Q: A tyrosine sits among small nonpolar side chains and acidic loops on this putative calpain-like cysteine peptidase from Trypanosoma cruzi.

The target sequence: MGCGASSRPYVDYRNGKPNFKGDEIVRGFDEGNGLLFRIVNNKKRRWAYYNDTTEYEMHVKVTFSEDCNVRALGRTHLQKLESGEYLATIVVHPCETEMFIEGRVNGFQAKMDAVPTDRYKHRRRRRKGGCCS

The starting nanobody: QVQLVESGGGLVQAGGSLRLSCAASGSISSFLYIGWYRQAPGKERELVAAILPLFGSRYYADSVKGRFTISRDNAKNTVYLQMNSLKPEDTAVYYCAARDKATRQLYWGQGTQVTVSS

Predicted complex (target, then binder):
Amino acid sequence: MGCGASSRPYVDYRNGKPNFKGDEIVRGFDEGNGLLFRIVNNKKRRWAYYNDTTEYEMHVKVTFSEDCNVRALGRTHLQKLESGEYLATIVVHPCETEMFIEGRVNGFQAKMDAVPTDRYKHRRRRRKGGCCS
Amino acid sequence: QVQLVESGGGLVQAGGSLRLSCAASGSISSFLYIGWYRQAPGKERELVAAILPLFGSRYYADSVKGRFTISRDNAKNTVYLQMNSLKPEDTAVYYCAARDKATRQLYWGQGTQVTVSS
Repeated sequence: MGCGASSRPYVDYRNGKPNFKGDEIVRGFDEGNGLLFRIVNNKKRRWAYYNDTTEYEMHVKVTFSEDCNVRALGRTHLQKLESGEYLATIVVHPCETEMFIEGRVNGFQAKMDAVPTDRYKHRRRRRKGGCCS
Repeated sequence: QVQLVESGGGLVQAGGSLRLSCAASGSISSFLYIGWYRQAPGKERELVAAILPLFGSRYYADSVKGRFTISRDNAKNTVYLQMNSLKPEDTAVYYCAARDKATRQLYWGQGTQVTVSS
């Protein structure tokens, strides 16, 4: 399930904002305001993911075609598959921005799964509304 | 106020099966997620399986994939955890948990003991 549409519209973030500037924003889910956002800087050839929820950790898996030339950033795990494709994975915790990959991307297929977590509830809600570090 | 009532725990031999039930006081669709955590003595609580109505999806921990199946009966507002091929490592208190969509509060059941003997 690829998400090919780029977003130019304003994103009404509910719990903070991404700490990475991009020129393209792609929603991860159809529900809510999009919940998880891929932030793409096309000039720097960099992707980040921002999790705009307090209830889910987001598990991101992107399979890049063999003609891509990408390297992992931050906490991303990247491996070459037997098919010659590259699998990049990361877990993005509530209200966090994670750098994902850098490089030339041709074809890819992304899969996002929301996984319940209670990690956020006690550190943030008792002191302030909403958070993103 | 959400109430969750678990049942179905007990003692079972390794290789055996158990089915846990969690009756909720409200509709399953009113939760962001509802499912099962477990906690063994001296260990951190871990999410075992959940239904996520918003996404139409189900989650399973890697340690239980292929052995456990989560399901629901909407008419009874009940979630089930079918646990097959049980191992001693599955021994824990199992807690039903649900995150309410409207309030975002996380509610817990009282827990039910599952003990798997060799």

How do they meet?

A: Every structure and outcome here is a model's prediction, plausible but unmeasured. Numbering runs sequentially along each chain. The binder's Leu52 and Phe55, in CDR2, lie against that tyrosine, the target's Tyr56, while CDR3 reaches the target's Glu55 and Asp118.

Q: What happens to the binder with leucine in place of Phe55 and tyrosine in place of Leu106?

A: It is predicted to bind far more weakly. Phe55 originally touches the target's Phe29, Leu35, Tyr56 and Ala114, and Leu106 its Asp118. The mutant cannot be placed reliably, so its contacts are unknown.

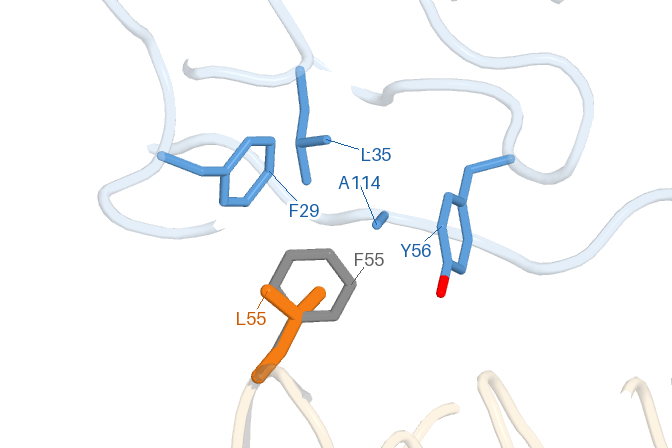
Leucine (orange) in place of Phe55 (gray), with the target's Phe29, Leu35, Tyr56 and Ala114 (blue). Here and below, any dashes link polar atoms that lie close in one sampled model; some don't hold up in repeat predictions, and the text doesn't count them.

Q: And histidine in place of Leu52, with proline in place of Arg99?

A: This is a much poorer predicted binder. Histidine brings polarity beside the target's Tyr56, Ala114 and Pro116, while proline probably forfeits Arg99's hydrogen bond to the backbone of target Thr117.

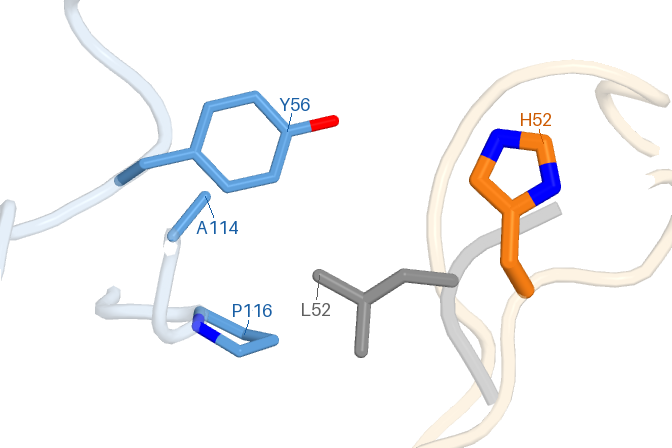
Histidine in place of Leu52, near target Tyr56, Ala114 and Pro116.

Q: Phenylalanine in place of Leu52 and methionine in place of Arg104?

A: By the model, binding is far less likely. The ring may crowd leucine's spot, and neutral methionine cannot keep Arg104's salt bridge to target Glu55.

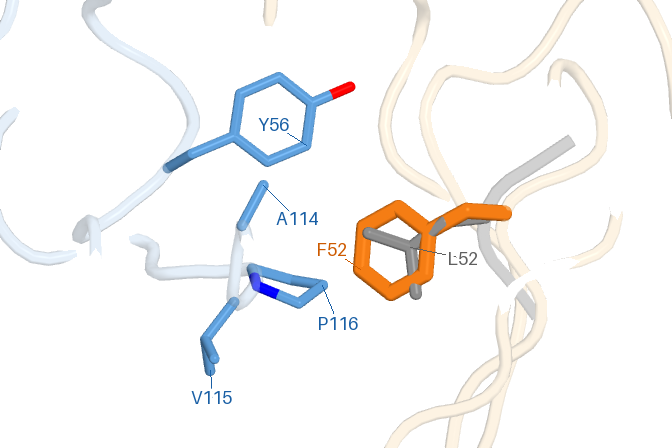
Phenylalanine in place of Leu52, near target Tyr56, Ala114 and Pro116.

Q: What about aspartate in place of both Tyr59 and Leu106?

A: Predicted binding is much weaker. Either charge could be unwelcome: one replaces a contact with the target's nonpolar Val115, and the other would face its acidic Asp118.

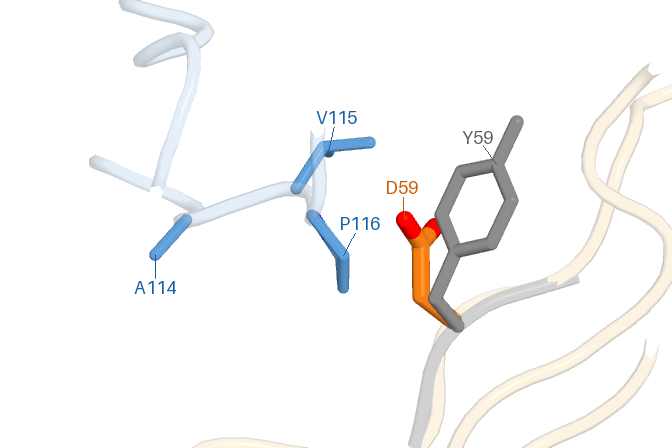
Aspartate in place of Tyr59, near target Val115 and Pro116.

Q: Tryptophan in place of Tyr33 and valine in place of Tyr59?

A: This mutant is a better predicted binder and becomes the incumbent, the base for further edits. In CDR1, Trp33 still touches target Pro116, adding contact with its Tyr56 and a hydrogen bond to its Glu55 backbone. Position 59 shifts from target Val115 to Pro116. The binder's Tyr37 and Arg45 gain polar bonds to target Asp118, though its Leu32 loses a backbone hydrogen bond to target Tyr56. Neither edit can be credited alone.

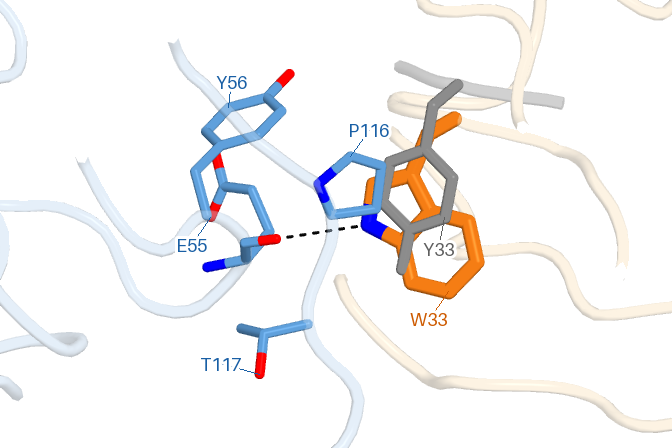
Tryptophan in place of Tyr33, near target Glu55, Tyr56 and Pro116.

Q: Aspartate in place of Leu32 and tryptophan in place of Ala50?

A: The pair makes a far poorer predicted binder than the incumbent. Aspartate may repel target Glu55, where leucine rests, and tryptophan may not fit where alanine grazes target Pro116.

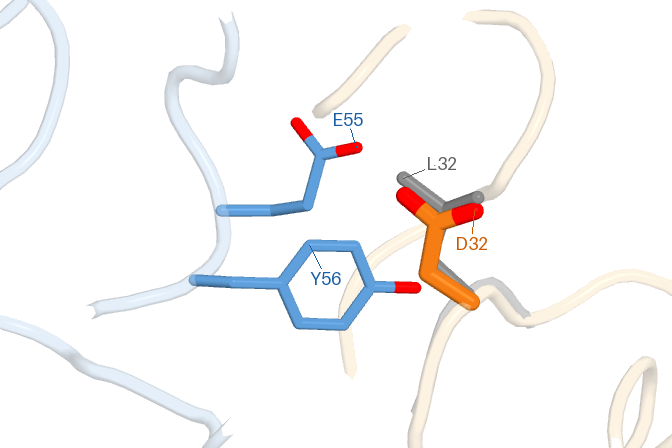
Aspartate in place of Leu32, near target Glu55 and Tyr56.

Q: How about isoleucine in place of Leu52 and leucine in place of Phe55?

A: The mutant is predicted to bind more tightly, and both edits stay. Ile52 adds target Ala114 to Tyr56 and Pro116, and the binder's Leu32 regains its backbone hydrogen bond, although Leu55 reaches only target Phe29 and Glu31. Leu55 also appears in the first mutant, so that setback may reflect Tyr106 or the different surrounding residues.

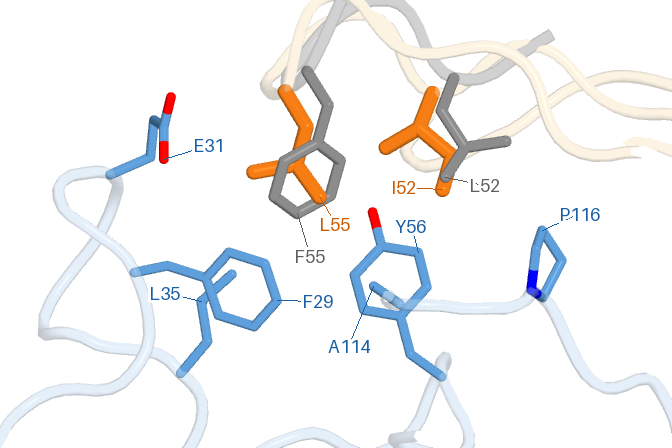
Isoleucine in place of Leu52 and leucine in place of Phe55, near target Phe29, Glu31, Tyr56 and Ala114.

Q: Proline in place of Leu32 and tyrosine in place of Arg104?

A: The model makes this much less likely to bind. Proline could disturb the restored backbone bond to target Tyr56, and tyrosine lacks the charge to pair with target Glu55.

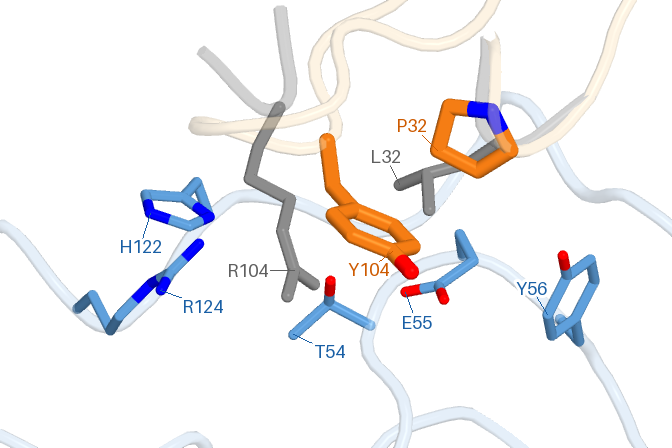
Proline in place of Leu32 and tyrosine in place of Arg104, near target Thr54, Glu55 and Tyr56.

Q: Glutamate in place of Ala50, again with tyrosine in place of Arg104?

A: It too is a far poorer predicted binder. Besides giving up the salt bridge, it may bury a charge where alanine meets target Pro116.

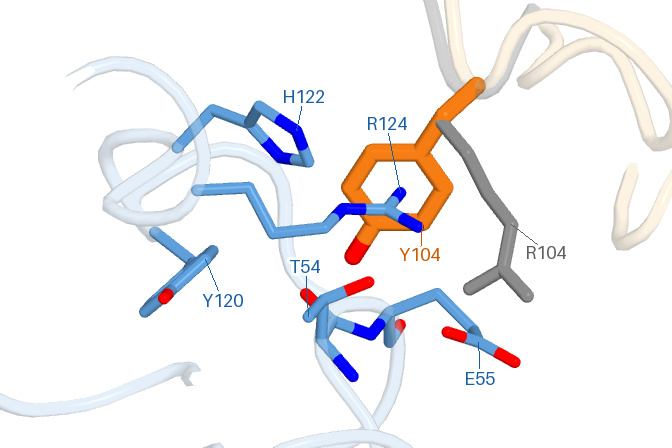
Tyrosine in place of Arg104, near target Thr54, Glu55 and Tyr120.

Q: Glycine in place of Ala50 and alanine in place of Ile52?

A: Much weaker binding is predicted, in a different pose. Ala52 meets target Asp113 instead of Tyr56, Ala114 and Pro116, while Gly50 leaves target Pro116 and just brushes Val115. The lost bulk probably helps seat the incumbent.

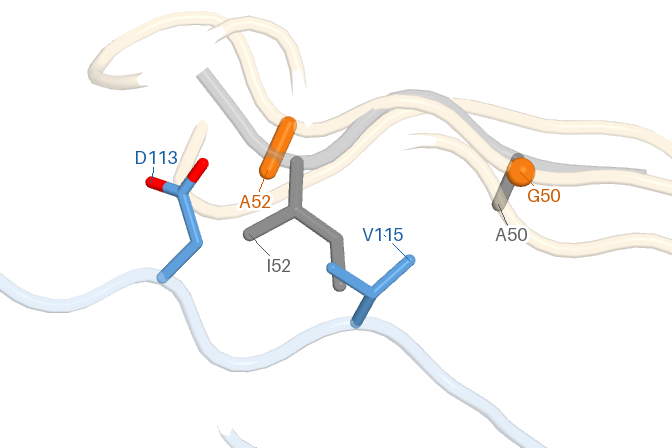
Glycine in place of Ala50 and alanine in place of Ile52, near target Asp113 and Val115.

Q: Proline in place of Ile52 and lysine in place of Arg99?

A: This mutant is far less likely to bind, by the model. Proline may distort CDR2 at the nonpolar patch, and lysine, though positive, may miss arginine's hydrogen bond to target Thr117.

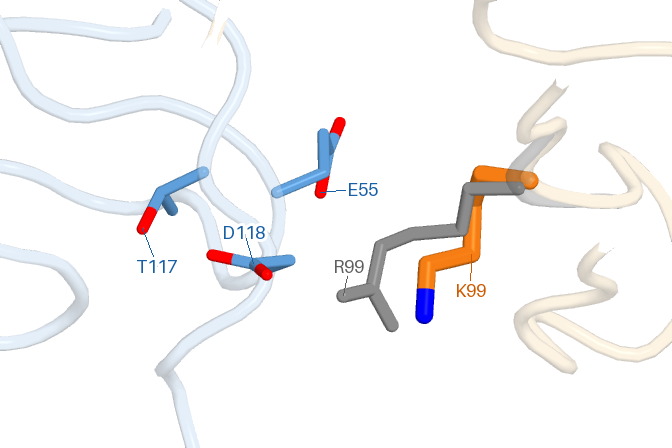
Lysine in place of Arg99, near target Glu55, Thr117 and Asp118.

Q: Isoleucine in place of Val59, with tyrosine in place of Arg104?

A: It is predicted to bind much more weakly. Isoleucine is a modest change beside target Val115 and Pro116, so suspicion falls on losing arginine's salt bridge, although that edit never appears alone.

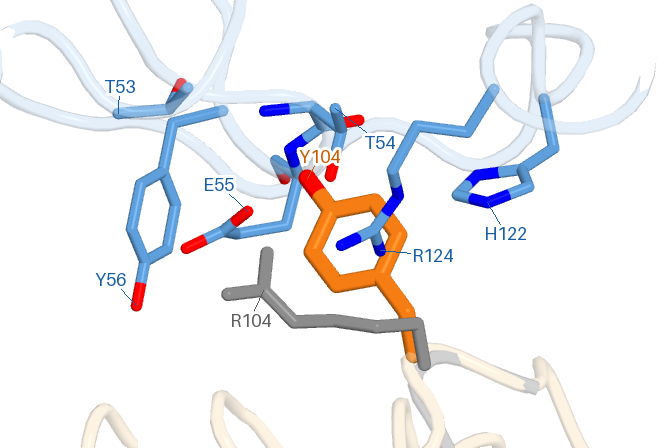
Tyrosine in place of Arg104, near target Thr54, Glu55 and Tyr56.

Q: Aspartate in place of Leu55 and isoleucine in place of Arg99?

A: That gives a much poorer predicted binder. Aspartate seems ill suited to leucine's neighbours, the target's oily Phe29 and acidic Glu31, and isoleucine's side chain cannot hydrogen-bond to target Thr117.

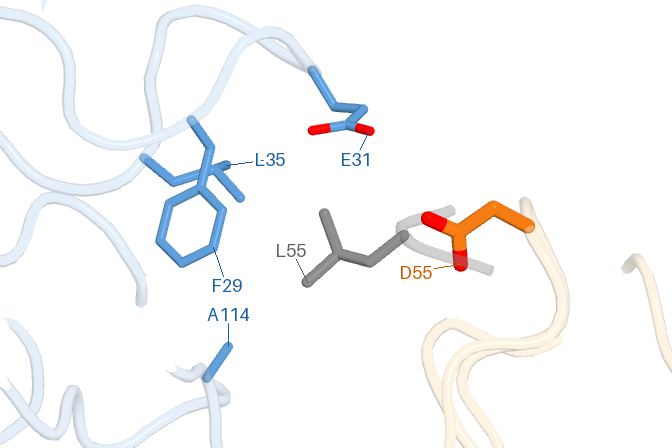
Aspartate in place of Leu55, near target Phe29, Glu31 and Leu35.

Q: Leucine in place of Arg58 and lysine in place of Leu106?

A: Tighter binding is predicted, making this the incumbent. Lys106 keeps leucine's contact with target Asp118 and adds a salt bridge, a plausible source of the gain. Position 58 has no lasting contact before or after, so contacts cannot explain any part it plays. The binder's Leu55 gains target Leu35, while its Tyr37 loses touch with target Asp118 and its Arg99 loses the bond to target Thr117.

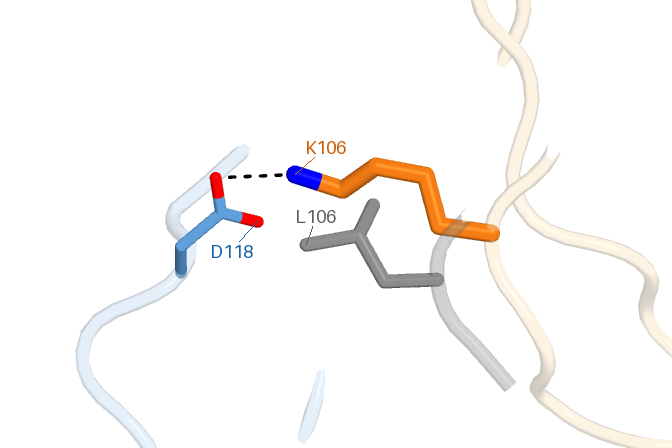
Lysine in place of Leu106, near target Asp118.

Q: Phenylalanine in place of Leu55 and serine in place of Arg104?

A: Binding becomes far less likely in the model. Phenylalanine is tolerated beside target Phe29 in earlier incumbents, so the likelier cause is losing Arg104's salt bridge to target Glu55 and hydrogen bond to target Thr54.

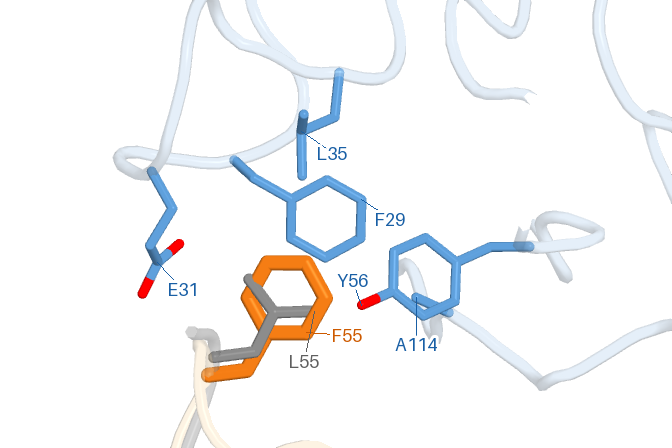
Phenylalanine in place of Leu55, near target Phe29, Glu31 and Leu35.

Q: Which design comes out best?

A: The incumbent carrying Trp33, Ile52, Leu55, Leu58, Val59 and Lys106 is a far better predicted binder than the start, with a confidently modelled interface.

Its sequence: QVQLVESGGGLVQAGGSLRLSCAASGSISSFLWIGWYRQAPGKERELVAAIIPLLGSLVYADSVKGRFTISRDNAKNTVYLQMNSLKPEDTAVYYCAARDKATRQKYWGQGTQVTVSS

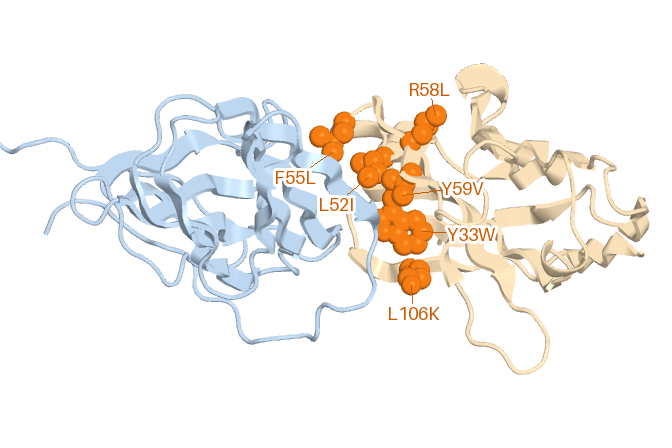
The whole final complex, with the target pale blue, the binder pale orange and side chains changed from the start as orange spheres.

Q: What does this target want from a binder?

A: The predictions favor a nonpolar centre: tryptophan at binder position 33, isoleucine at 52 and valine at 59, covering the target's Tyr56 and Ala114 through Pro116. Leucine at 55 meets target Phe29, and leucine at 32 offers its backbone to target Tyr56. In CDR3 they favor positive charge, with Arg104 facing target Glu55, and Arg99 and Lys106 facing target Asp118.

Because edits come in pairs, individual causes remain inferences. Still, the predictions argue against replacing the binder's Arg99 or Arg104, putting acids or prolines at the interface, or greatly changing side-chain size at 50 and 52.